The binder covers a mostly helical surface of YcgZ from Pantoea, where lysine and arginine side chains lie alongside leucines, an isoleucine and several aromatic rings. It is an antibody Fv, made of a heavy and a light variable domain.

Target sequence: MRQNGLPPSGKTSSLAHYFSQIDHPHQLETLGRIAVEILRENKPVSRRIICLKLIGYLEKATCEEDALHYRELLAMLFSQ

Starting design: VH: QITLKESGPTLVKPTQTLTLTCTFSGFSFSSAGAIVSWIRQPPGKALEWLASIYSYAPPKYNPSLKSRLTVTKDTSKNQVVLTMTNMDPVDTATYYCARADFFDLAYWGQGTLVTVSS VL: DIQMTQSPSSLSTSVGDRVTITCRASQDVYYYLAWYQQKPGKAPKLLIYDADDLGSGVASRFSGSGSGTDFTFTISSLQPEDVATYFCQQDGKLPYTFGQGTKLEIK

A model of the two together, with the target as the first chain:
Amino acid sequence: MRQNGLPPSGKTSSLAHYFSQIDHPHQLETLGRIAVEILRENKPVSRRIICLKLIGYLEKATCEEDALHYRELLAMLFSQ
Amino acid sequence: QITLKESGPTLVKPTQTLTLTCTFSGFSFSSAGAIVSWIRQPPGKALEWLASIYSYAPPKYNPSLKSRLTVTKDTSKNQVVLTMTNMDPVDTATYYCARADFFDLAYWGQGTLVTVSS
Amino acid sequence: DIQMTQSPSSLSTSVGDRVTITCRASQDVYYYLAWYQQKPGKAPKLLIYDADDLGSGVASRFSGSGSGTDFTFTISSLQPEDVATYFCQQDGKLPYTFGQGTKLEIK
């Protein structure tokens, strides 16, 4: 049986490039929560799927503080 | 379902400013993952990425052309506008707008050939 | 800028043959590589993304493999409608860059 939802090791290791600038506890908490959600859905923790989760959170955000938080995380994935 | 179309002048004189409009349908620019990119292709040559504009982030530009490029959006009109200053005959190319699902260009306009000539 | 170099620049082969095209990046692009098909006078069409993932609605005879700097695109059994130019694109590092293309013809 294949390990569904997990990328090949090369695909997973590339994520470190995008998150090398994480320096705030709330950013770590949000990304940790997203990673667990992705794994529970049997999906790979990949650049594309993290973007999808963040966009979903941004669309549901009810305050400006949360919206800004998600935009800043998204920006890390687009500015390499 | 998703469509994009480039419009604007097909002939531009050297030193003039090119303005191209990408009009799209089948998605909202403010929706999740909406990214519009501008790409050009000189006749017989490789494609060149010019710029990408995002619903949630500032636009990104090819550094080799950054001083000449501006991309703006009008979400209410489903339009993205590319402005490229100081046109030169080497800028003669087919210009495309394309919708990306973040990083891959899944939907392309038909392209518009812009010739830069006296 | 990351240079993308394709090989061969052109290829002529028979219907039913296996076609292999390679793309080499001048720097590590991880798995962030796409393959496109372009027919004369038409916009490119996405075939493969993230090195080995098939685009929506794309025939299963198309495939991709590789990571890092060396990538391969394969057509398992060439069909007449596959006559086109094929090119790779990296989207791992700005600016995004394309290969020069491989022109595929049928004998």
């Amino acid at each position: 049986m294949r390990q569904n939802g997990l990328p090949p090791s090369g695909k997973t290791s590339s994520l470190a490039h995008y998150f090398s600038q994480i320096d705030h506890p709330h950013q770590l908490e949000t990304l940790g929560r997203i990673a667990v959600e992705i794994l529970r859905e049997n999906k790979p923790v990949s650049r594309r799927i993290i973007c999808l989760k963040l966009i979903g959170y941004l669309e549901k955000a009810t305050c400006e503080e949360d919206a800004l938080h998600y935009r800043e995380l998204l920006a890390m994935l687009f500015s390499q | 379902q998703i469509t994009l179309k480039e419009s604007g002048p097909t002939l531009v004189k050297p030193t003039q400013t090119l303005t191209l409009t990408c009009t799209f349908s089948g998605f909202s620019f403010s929706s999740a993952g909406a990214i519009v990119s501008w790409i050009r292709q000189p006749p017989g040559k490789a494609l060149e990425w010019l710029a990408s504009i995002y619903s949630y982030a500032p636009p990104k530009y090819n550094p080799s052309l950054k001083s000449r490029l501006t991309v703006t959006k009008d979400t209410s009109k489903n339009q993205v506008v590319l402005t490229m200053t100081n046109m030169d005959p080497v800028d003669t190319a087919t210009y495309y707008c394309a919708r990306a699902d973040f990083f891959d260009l899944a939907y392309w306009g038909q392209g518009t050939l812009v010739t830069v000539s006296s | 800028d990351i240079q993308m170099t394709q090989s061969p620049s052109s290829l002529s082969t028979s219907v039913g043959d296996r076609v292999t095209i390679t793309c080499r990046a001048s720097q590590d692009v991880y798995y962030y590589l796409a393959w496109y098909q372009q027919k004369p006078g038409k916009a490119p069409k996405l075939l493969i993304y993230d090195a080995d993932d098939l685009g929506s609605g794309v025939a299963s005879r198309f495939s991709g493999s590789g990571s890092g700097t060396d990538f391969t695109f394969t057509i398992s059994s060439l069909q007449p409608e596959d006559v086109a130019t094929y090119f790779c694109q990296q989207d791992g590092k700005l600016p995004y860059t394309f290969g020069q293309g491989t022109k595929l013809e049928i004998k």

Binder residues carry the prefix H: or L: for their chain, and target residues have no prefix. Numbering runs sequentially along each chain and follows no antibody scheme. Every structure and every effect described here comes from computational prediction, and none is measured. Each variant is made from the parent, the best design so far, and compared with it.

## Variant 1: two light-chain aspartates

What happens when L:D50Q and L:D53Q turn two acids in CDR-L2 into neutral amides?

Result: Predicted affinity is far lower. In the parent, L:D50 forms a salt bridge with R48 and a backbone hydrogen bond with K11, while L:D53 pairs with the charge of K11. The variant has no reliably modelled pose. Negative charge facing these basic residues probably matters, although the paired edits cannot tell us which acid counts.

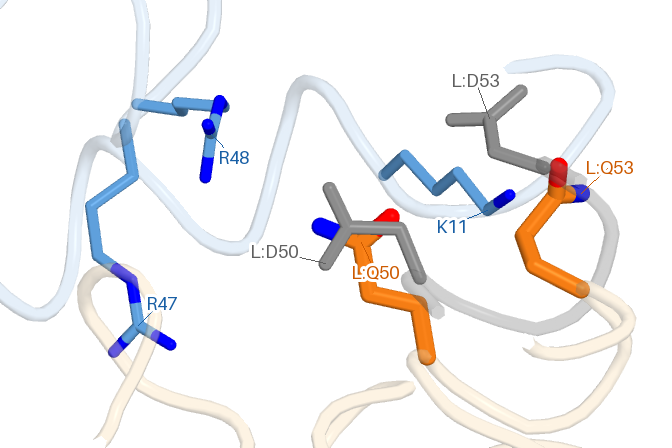
L:D50Q and L:D53Q near K11, R47 and R48, with old side chains in gray, new ones in orange and target residues in blue. In every panel, a dashed line is a polar contact in that particular model; the text counts only contacts that most of the models share.

## Variant 2: leucine in CDR-H3

How does the design respond to H:F102L, which trades a ring for a smaller, branched side chain?

Result: It is predicted to bind better, and H:F102L is carried forward. Leucine keeps the phenylalanine's contacts with R48, C51 and L52 and gives up I55. Elsewhere, L:L94 comes to rest against S79. The smaller hydrophobic group may let the binder settle more comfortably.

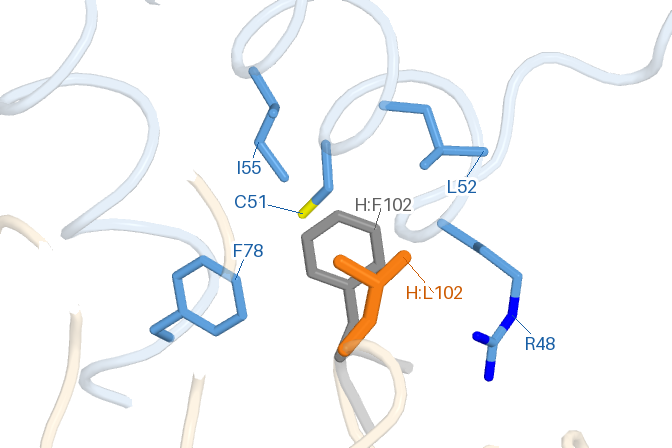
H:F102L with target residues R48, C51, L52, I55 and F78.

## Variant 3: a larger ring in CDR-L1

Does L:Y32W, which enlarges the ring and removes its hydroxyl, help or hurt?

Result: The modelled interaction gets weaker. Tryptophan touches S14, Y18 and R47 as tyrosine does, but lacks the hydrogen bond to S14. That bond may be worth more than the contacts gained elsewhere, by H:A32 with I55 and by H:F103 with R48.

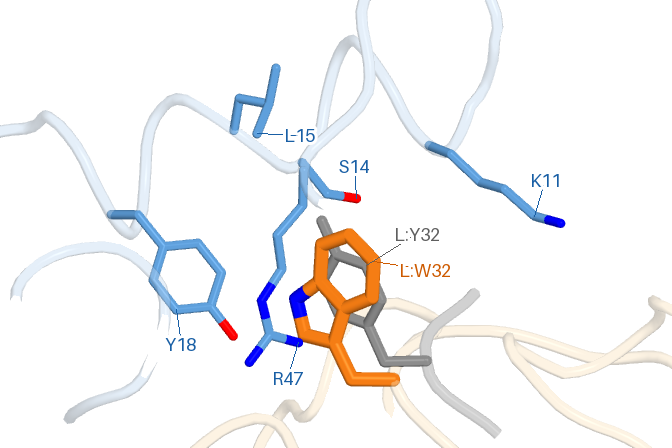
L:Y32W beside K11, S14, Y18 and R47.

## Variant 4: an acid in CDR-H2

What does a negative charge do when H:Y56E puts it in place of an aromatic ring?

Result: The variant scores below the parent. Tyrosine lies against L58 and R71, whereas glutamate leaves L58, stays on R71 and forms a salt bridge with it. A charged group is costly to pull out of water, and the new pairing apparently does not repay the lost nonpolar packing.

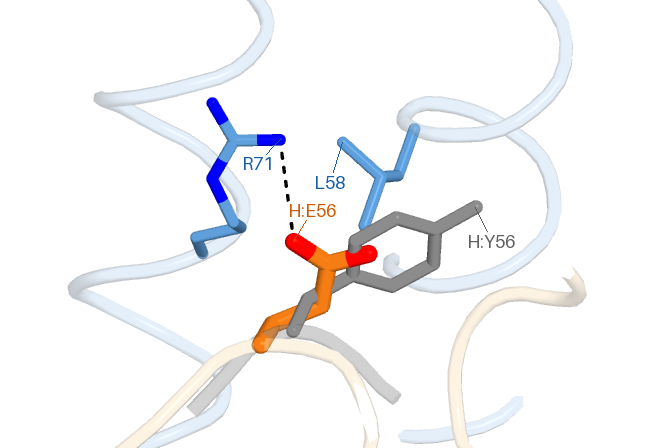
H:Y56E with L58 and R71.

## Variant 5: a base in CDR-H2

And what about a positive charge at the same position, H:Y56K?

Result: Predicted affinity is lower. Lysine exchanges the packing on L58 and R71 for contact with E59 and backbone hydrogen bonds with E59 and R71. H:S55 also bonds to E59, while L:Y32 loses its packing against S14. Since either charge costs something despite new polar contacts, this site seems to prefer a nonpolar group.

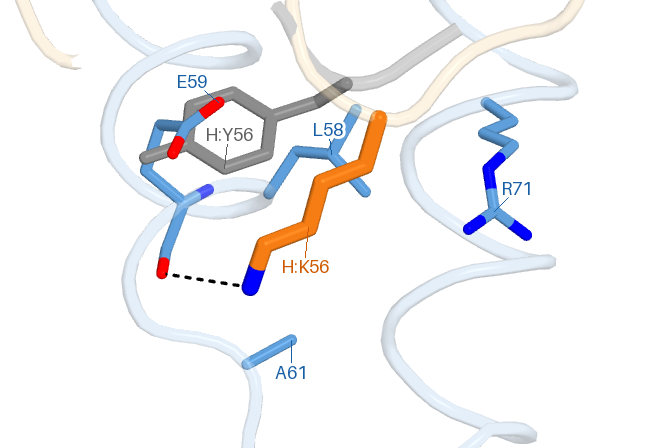
H:Y56K near L58, E59 and R71, with the old binder laid onto the new pose.

## Variant 6: aspartate in CDR-H3

What follows from H:F103D, a small acid in place of phenylalanine?

Result: The variant is predicted to bind far worse. The parent's ring sits among R47, C51, L77 and F78. The variant cannot be placed on the target with confidence, so its contacts are unknown. Even with an arginine nearby, aspartate is probably too small and polar for this largely hydrophobic site.

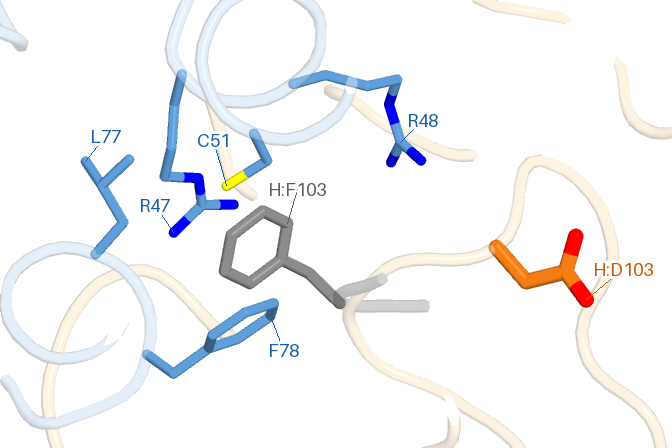
H:F103D laid onto the parent's pose, among R47, R48, C51, L77 and F78.

## Variant 7: threonine in CDR-L2

How does the single edit L:D50T, from an acid to a small neutral side chain, compare with the parent?

Result: It scores far below. The aspartate makes a salt bridge with R48, and with threonine no dependable pose emerges. This isolates L:D50 as important, plausibly for its charge, and suggests that its loss could be enough to explain variant 1.

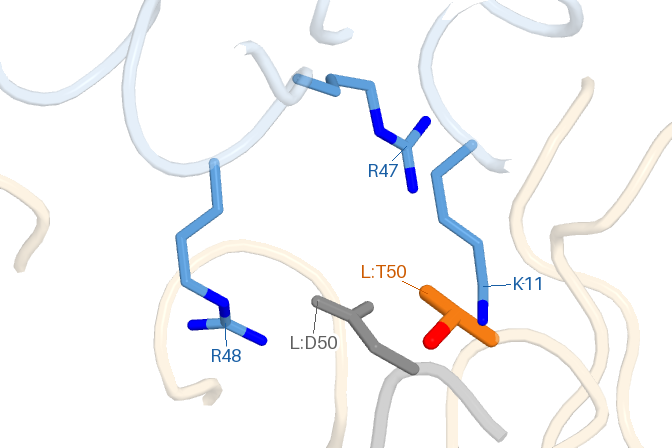
L:D50T near K11, R47 and R48.

## Variant 8: isoleucine and phenylalanine

What should we expect from H:F103I in CDR-H3 together with L:Y32F in CDR-L1?

Result: The modelled interaction is weaker. H:I103 holds on to R47 and F78 but no longer reaches C51 or L77. L:F32 keeps Y18 and R47 but, having no hydroxyl, loses S14 altogether. The R48 salt bridge made by L:D50 also gives way to one from H:D101. Either edit, or both, could be responsible.

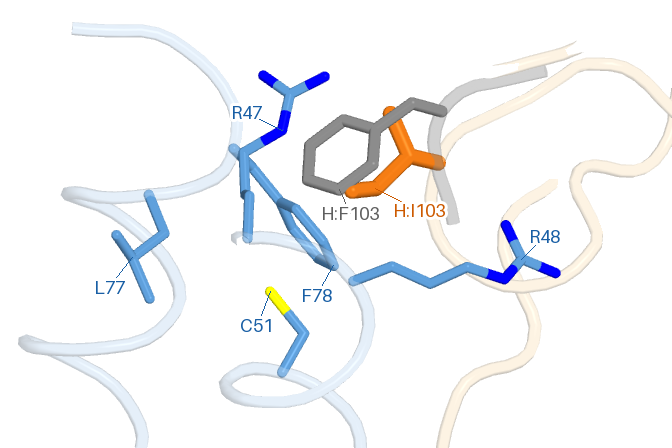
H:F103I with R47, R48, C51, L77 and F78.

## Variant 9: two tyrosines exchanged

How do smaller polar side chains fare, with H:Y54H in CDR-H2 and L:Y32Q in CDR-L1?

Result: This variant is predicted to bind worse. H:Y54 rests on F78, while histidine finds no steady partner. L:Q32 touches and hydrogen bonds to R47 but abandons S14 and Y18. The L:D91 salt bridge with R47 and the L:L94 contact with S79 also disappear. Lost aromatic packing is a likely cause, though the cost cannot be divided between the edits.

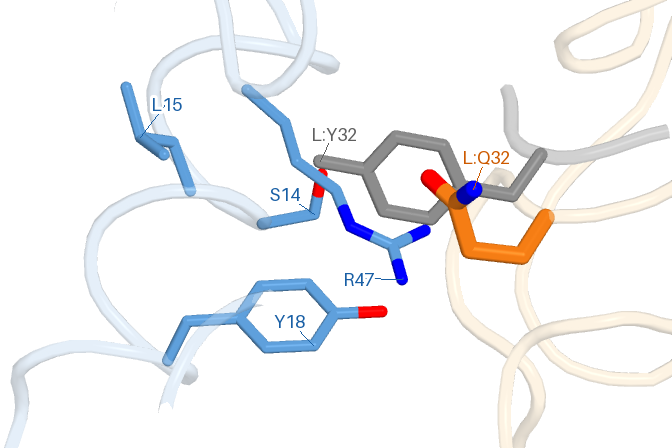
L:Y32Q beside S14, L15, Y18 and R47.

## Variant 10: shifting the light chain's charge

L:Y49R adds a positive charge to the framework, and L:D91N removes a negative one from CDR-L3. Which way does the prediction move?

Result: Predicted affinity is higher, and both edits join H:F102L in the parent. Where L:Y49 packs against R48, the arginine now brings a like charge close to it. L:N91 retains the backbone hydrogen bond with R47 but not the salt bridge. Elsewhere, H:A32 gains a backbone hydrogen bond with E59 and H:F103 reaches R48, while L:Y31 leaves S14 and both L:D52 and L:D53 lose their salt bridges with K11. These contacts do not readily explain the gain, and neither edit can be credited alone.

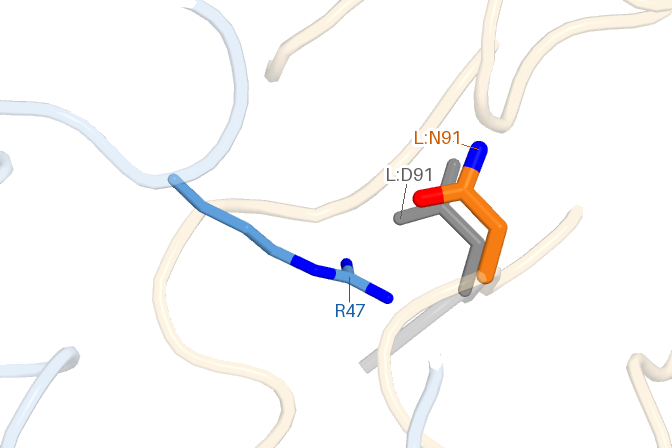
L:D91N next to R47.

## Variant 11: isoleucine in CDR-L1

What does L:Y32I do, replacing a flat ring with a branched hydrocarbon?

Result: The modelled interaction gets much weaker. Isoleucine touches only R47, losing Y18 and both the packing and the hydrogen bond at S14. H:L102 also comes away from F78. New contacts from L:R49 to R48, and from L:D50 and L:D52 to K11, do not compensate. Tyrosine's reach and hydroxyl both appear to matter here.

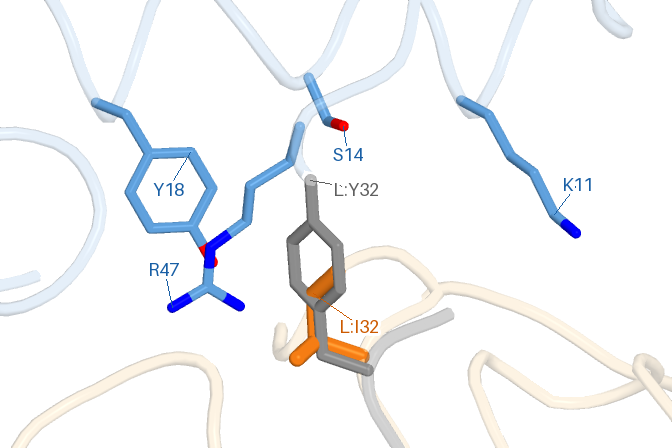
L:Y32I with K11, S14, Y18 and R47.

## Variant 12: valine in CDR-H3

Where does H:F103V, still hydrophobic but smaller, rank against the parent?

Result: It scores far below. Phenylalanine spans R47, R48, C51 and F78, and valine reaches only R47. H:I35 loses F78, L:N91 adds a hydrogen bond to R47, and R48 trades its L:D50 salt bridge and H:D101 backbone bond for a salt bridge with H:D101. Taken with the aspartate and isoleucine variants, this suggests that the site needs bulk as well as nonpolar character.

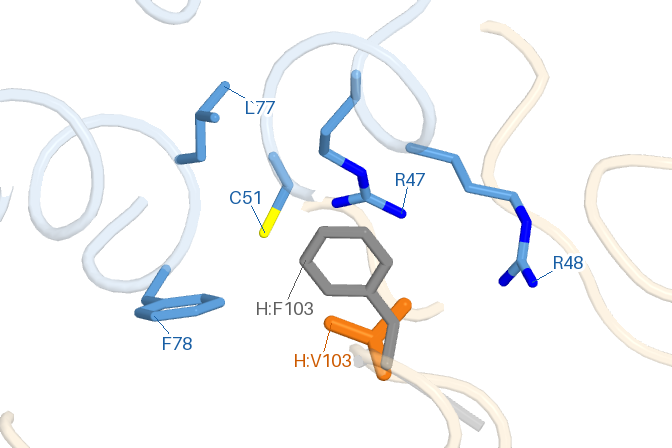
H:F103V among R47, R48, C51, L77 and F78.

## Variant 13: lysine in CDR-L1

How does a flexible, charged side chain compare with tyrosine in L:Y30K?

Result: The variant is predicted to bind worse. Tyrosine lies against S14 and H17, and lysine keeps only S14. Among other shifts, L:Y31 regains S14, L:D52 pairs with K11 again and H:F103 leaves R48. The missing ring contact with H17 is a plausible cause.

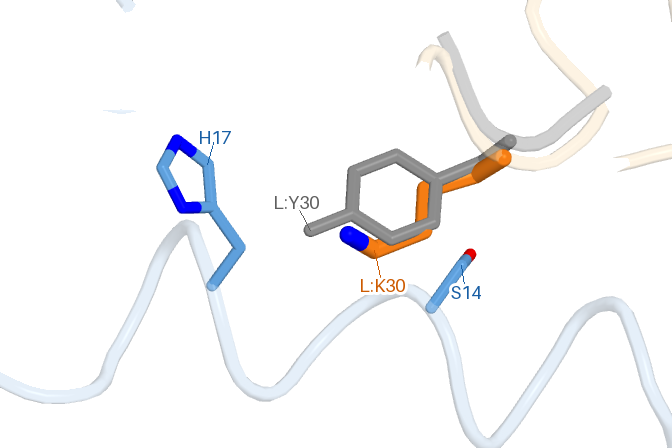
L:Y30K beside S14 and H17.

## Variant 14: asparagine in CDR-H1

What is the effect of H:S30N, one small polar residue for another?

Result: Predicted affinity is about the same, and the parent stays. Neither side chain makes steady contact with the target, which probably explains the indifference.

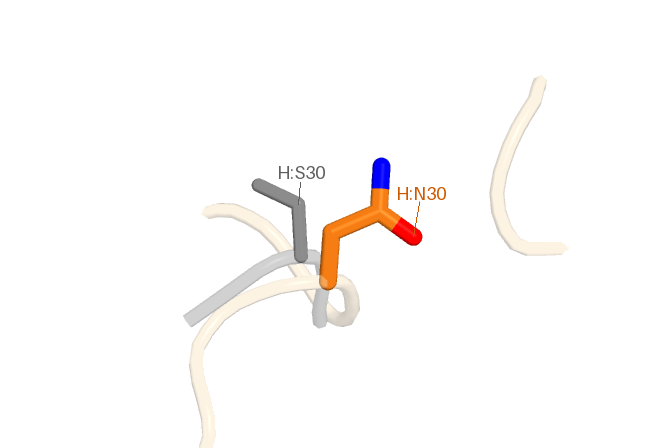
H:S30N, with no target residue close enough to be drawn.

## Variant 15: isoleucine in CDR-H2

What happens with H:Y56I, which removes the ring without adding a charge?

Result: The variant scores roughly level with the parent and is not kept. In this parent, tyrosine contacts R71, L74 and F78, and isoleucine retains R71 and L74. Other changes include H:K60 meeting S79 and H:D101 pairing with R48. Compared with glutamate and lysine, tried on an earlier parent, this supports a preference for nonpolar side chains.

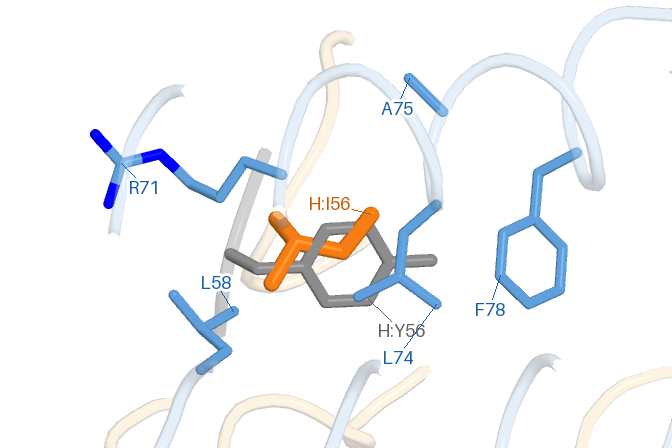
H:Y56I with L58, R71, L74, A75 and F78.

## Variant 16: a methyl group in CDR-L3

Does giving glycine a side chain, with L:G92A, move the prediction?

Result: The modelled interaction is essentially unchanged, so glycine remains. Alanine preserves the backbone hydrogen bond with Y18 and adds one with S79. H:F103 shifts from R48 to L77, and L:N91 gains a hydrogen bond to R47. There seems to be room for the methyl, but the extra bonds bring no clear benefit.

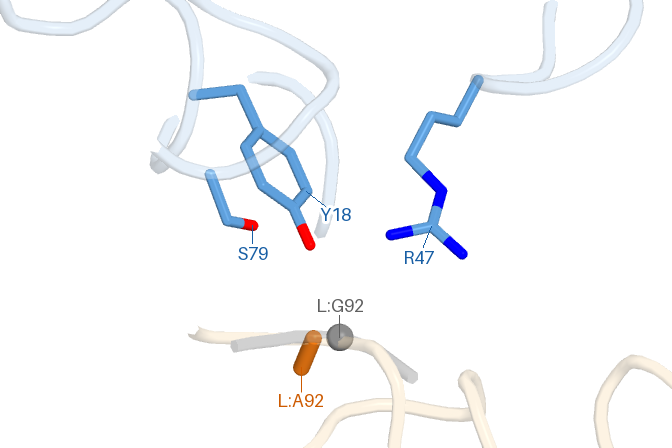
L:G92A near Y18, R47 and S79.

## Variant 17: tyrosine in CDR-H3

What comes of adding a hydroxyl to the ring with H:F103Y?

Result: It is predicted to bind about as well, and the parent keeps phenylalanine. Tyrosine maintains the packing with R47, C51 and F78, loses R48 and hydrogen bonds to the backbone of L77. Among changes elsewhere, H:A57 meets A75 and H:A32 loses its bond with E59. The ring that both residues share appears to do the work.

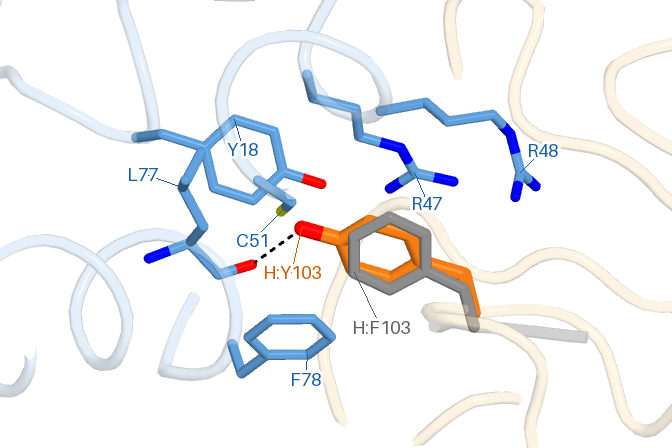
H:F103Y with R47, R48, C51, L77 and F78.

## Variant 18: phenylalanine in CDR-H2

And what comes of taking a hydroxyl away with H:Y56F?

Result: The variant scores above the parent, and the edit is kept. Phenylalanine retains R71, L74 and F78 and adds A75. H:K60 meets S79, while H:A32 loses its backbone hydrogen bond with E59. A ring with no polar tip probably sits more easily on this largely nonpolar stretch of helix.

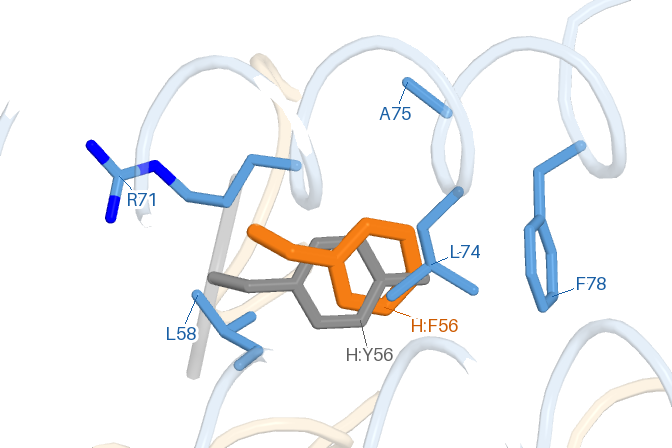
H:Y56F with L58, R71, L74, A75 and F78.

## The best design and what YcgZ wants

The best design of the series is variant 18, which carries H:Y56F, H:F102L, L:Y49R and L:D91N. It is predicted to bind far better than the start, and its interface is modelled with confidence.

Final design: VH: QITLKESGPTLVKPTQTLTLTCTFSGFSFSSAGAIVSWIRQPPGKALEWLASIYSFAPPKYNPSLKSRLTVTKDTSKNQVVLTMTNMDPVDTATYYCARADLFDLAYWGQGTLVTVSS VL: DIQMTQSPSSLSTSVGDRVTITCRASQDVYYYLAWYQQKPGKAPKLLIRDADDLGSGVASRFSGSGSGTDFTFTISSLQPEDVATYFCQQNGKLPYTFGQGTKLEIK

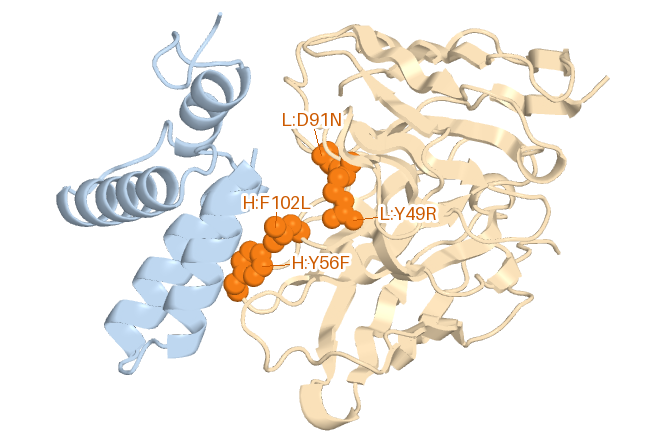
The whole final complex, with the target in pale blue, the binder in pale orange and the side chains that differ from the start as orange spheres.

The predictions favor nonpolar cover over the target's C51, L52, L74, A75 and F78. H:103 calls for an aromatic ring, either phenylalanine or tyrosine, while neighbouring H:102 does better with leucine than with phenylalanine. At H:56, phenylalanine leads, with tyrosine and isoleucine level behind it. H:I35 and H:Y54 also rest on F78, though neither is tested alone.

On the light chain, the predictions favor aspartate at L:50 facing R48, tyrosine at L:32 to hydrogen bond with S14 and pack against Y18 and R47, and tyrosine over lysine at L:30. L:R49 and L:N91 are favored as a pair, for reasons the contacts leave unclear. H:30 and L:92 tolerate the small edits tried.

The edits to avoid, by these predictions, are those that neutralize L:D50, shrink or charge H:F103, replace L:Y32, or put a charge at H:56. Salt bridges need judging individually, since the best design does without those to K11 and R47 but keeps R48 paired with both L:D50 and H:D104.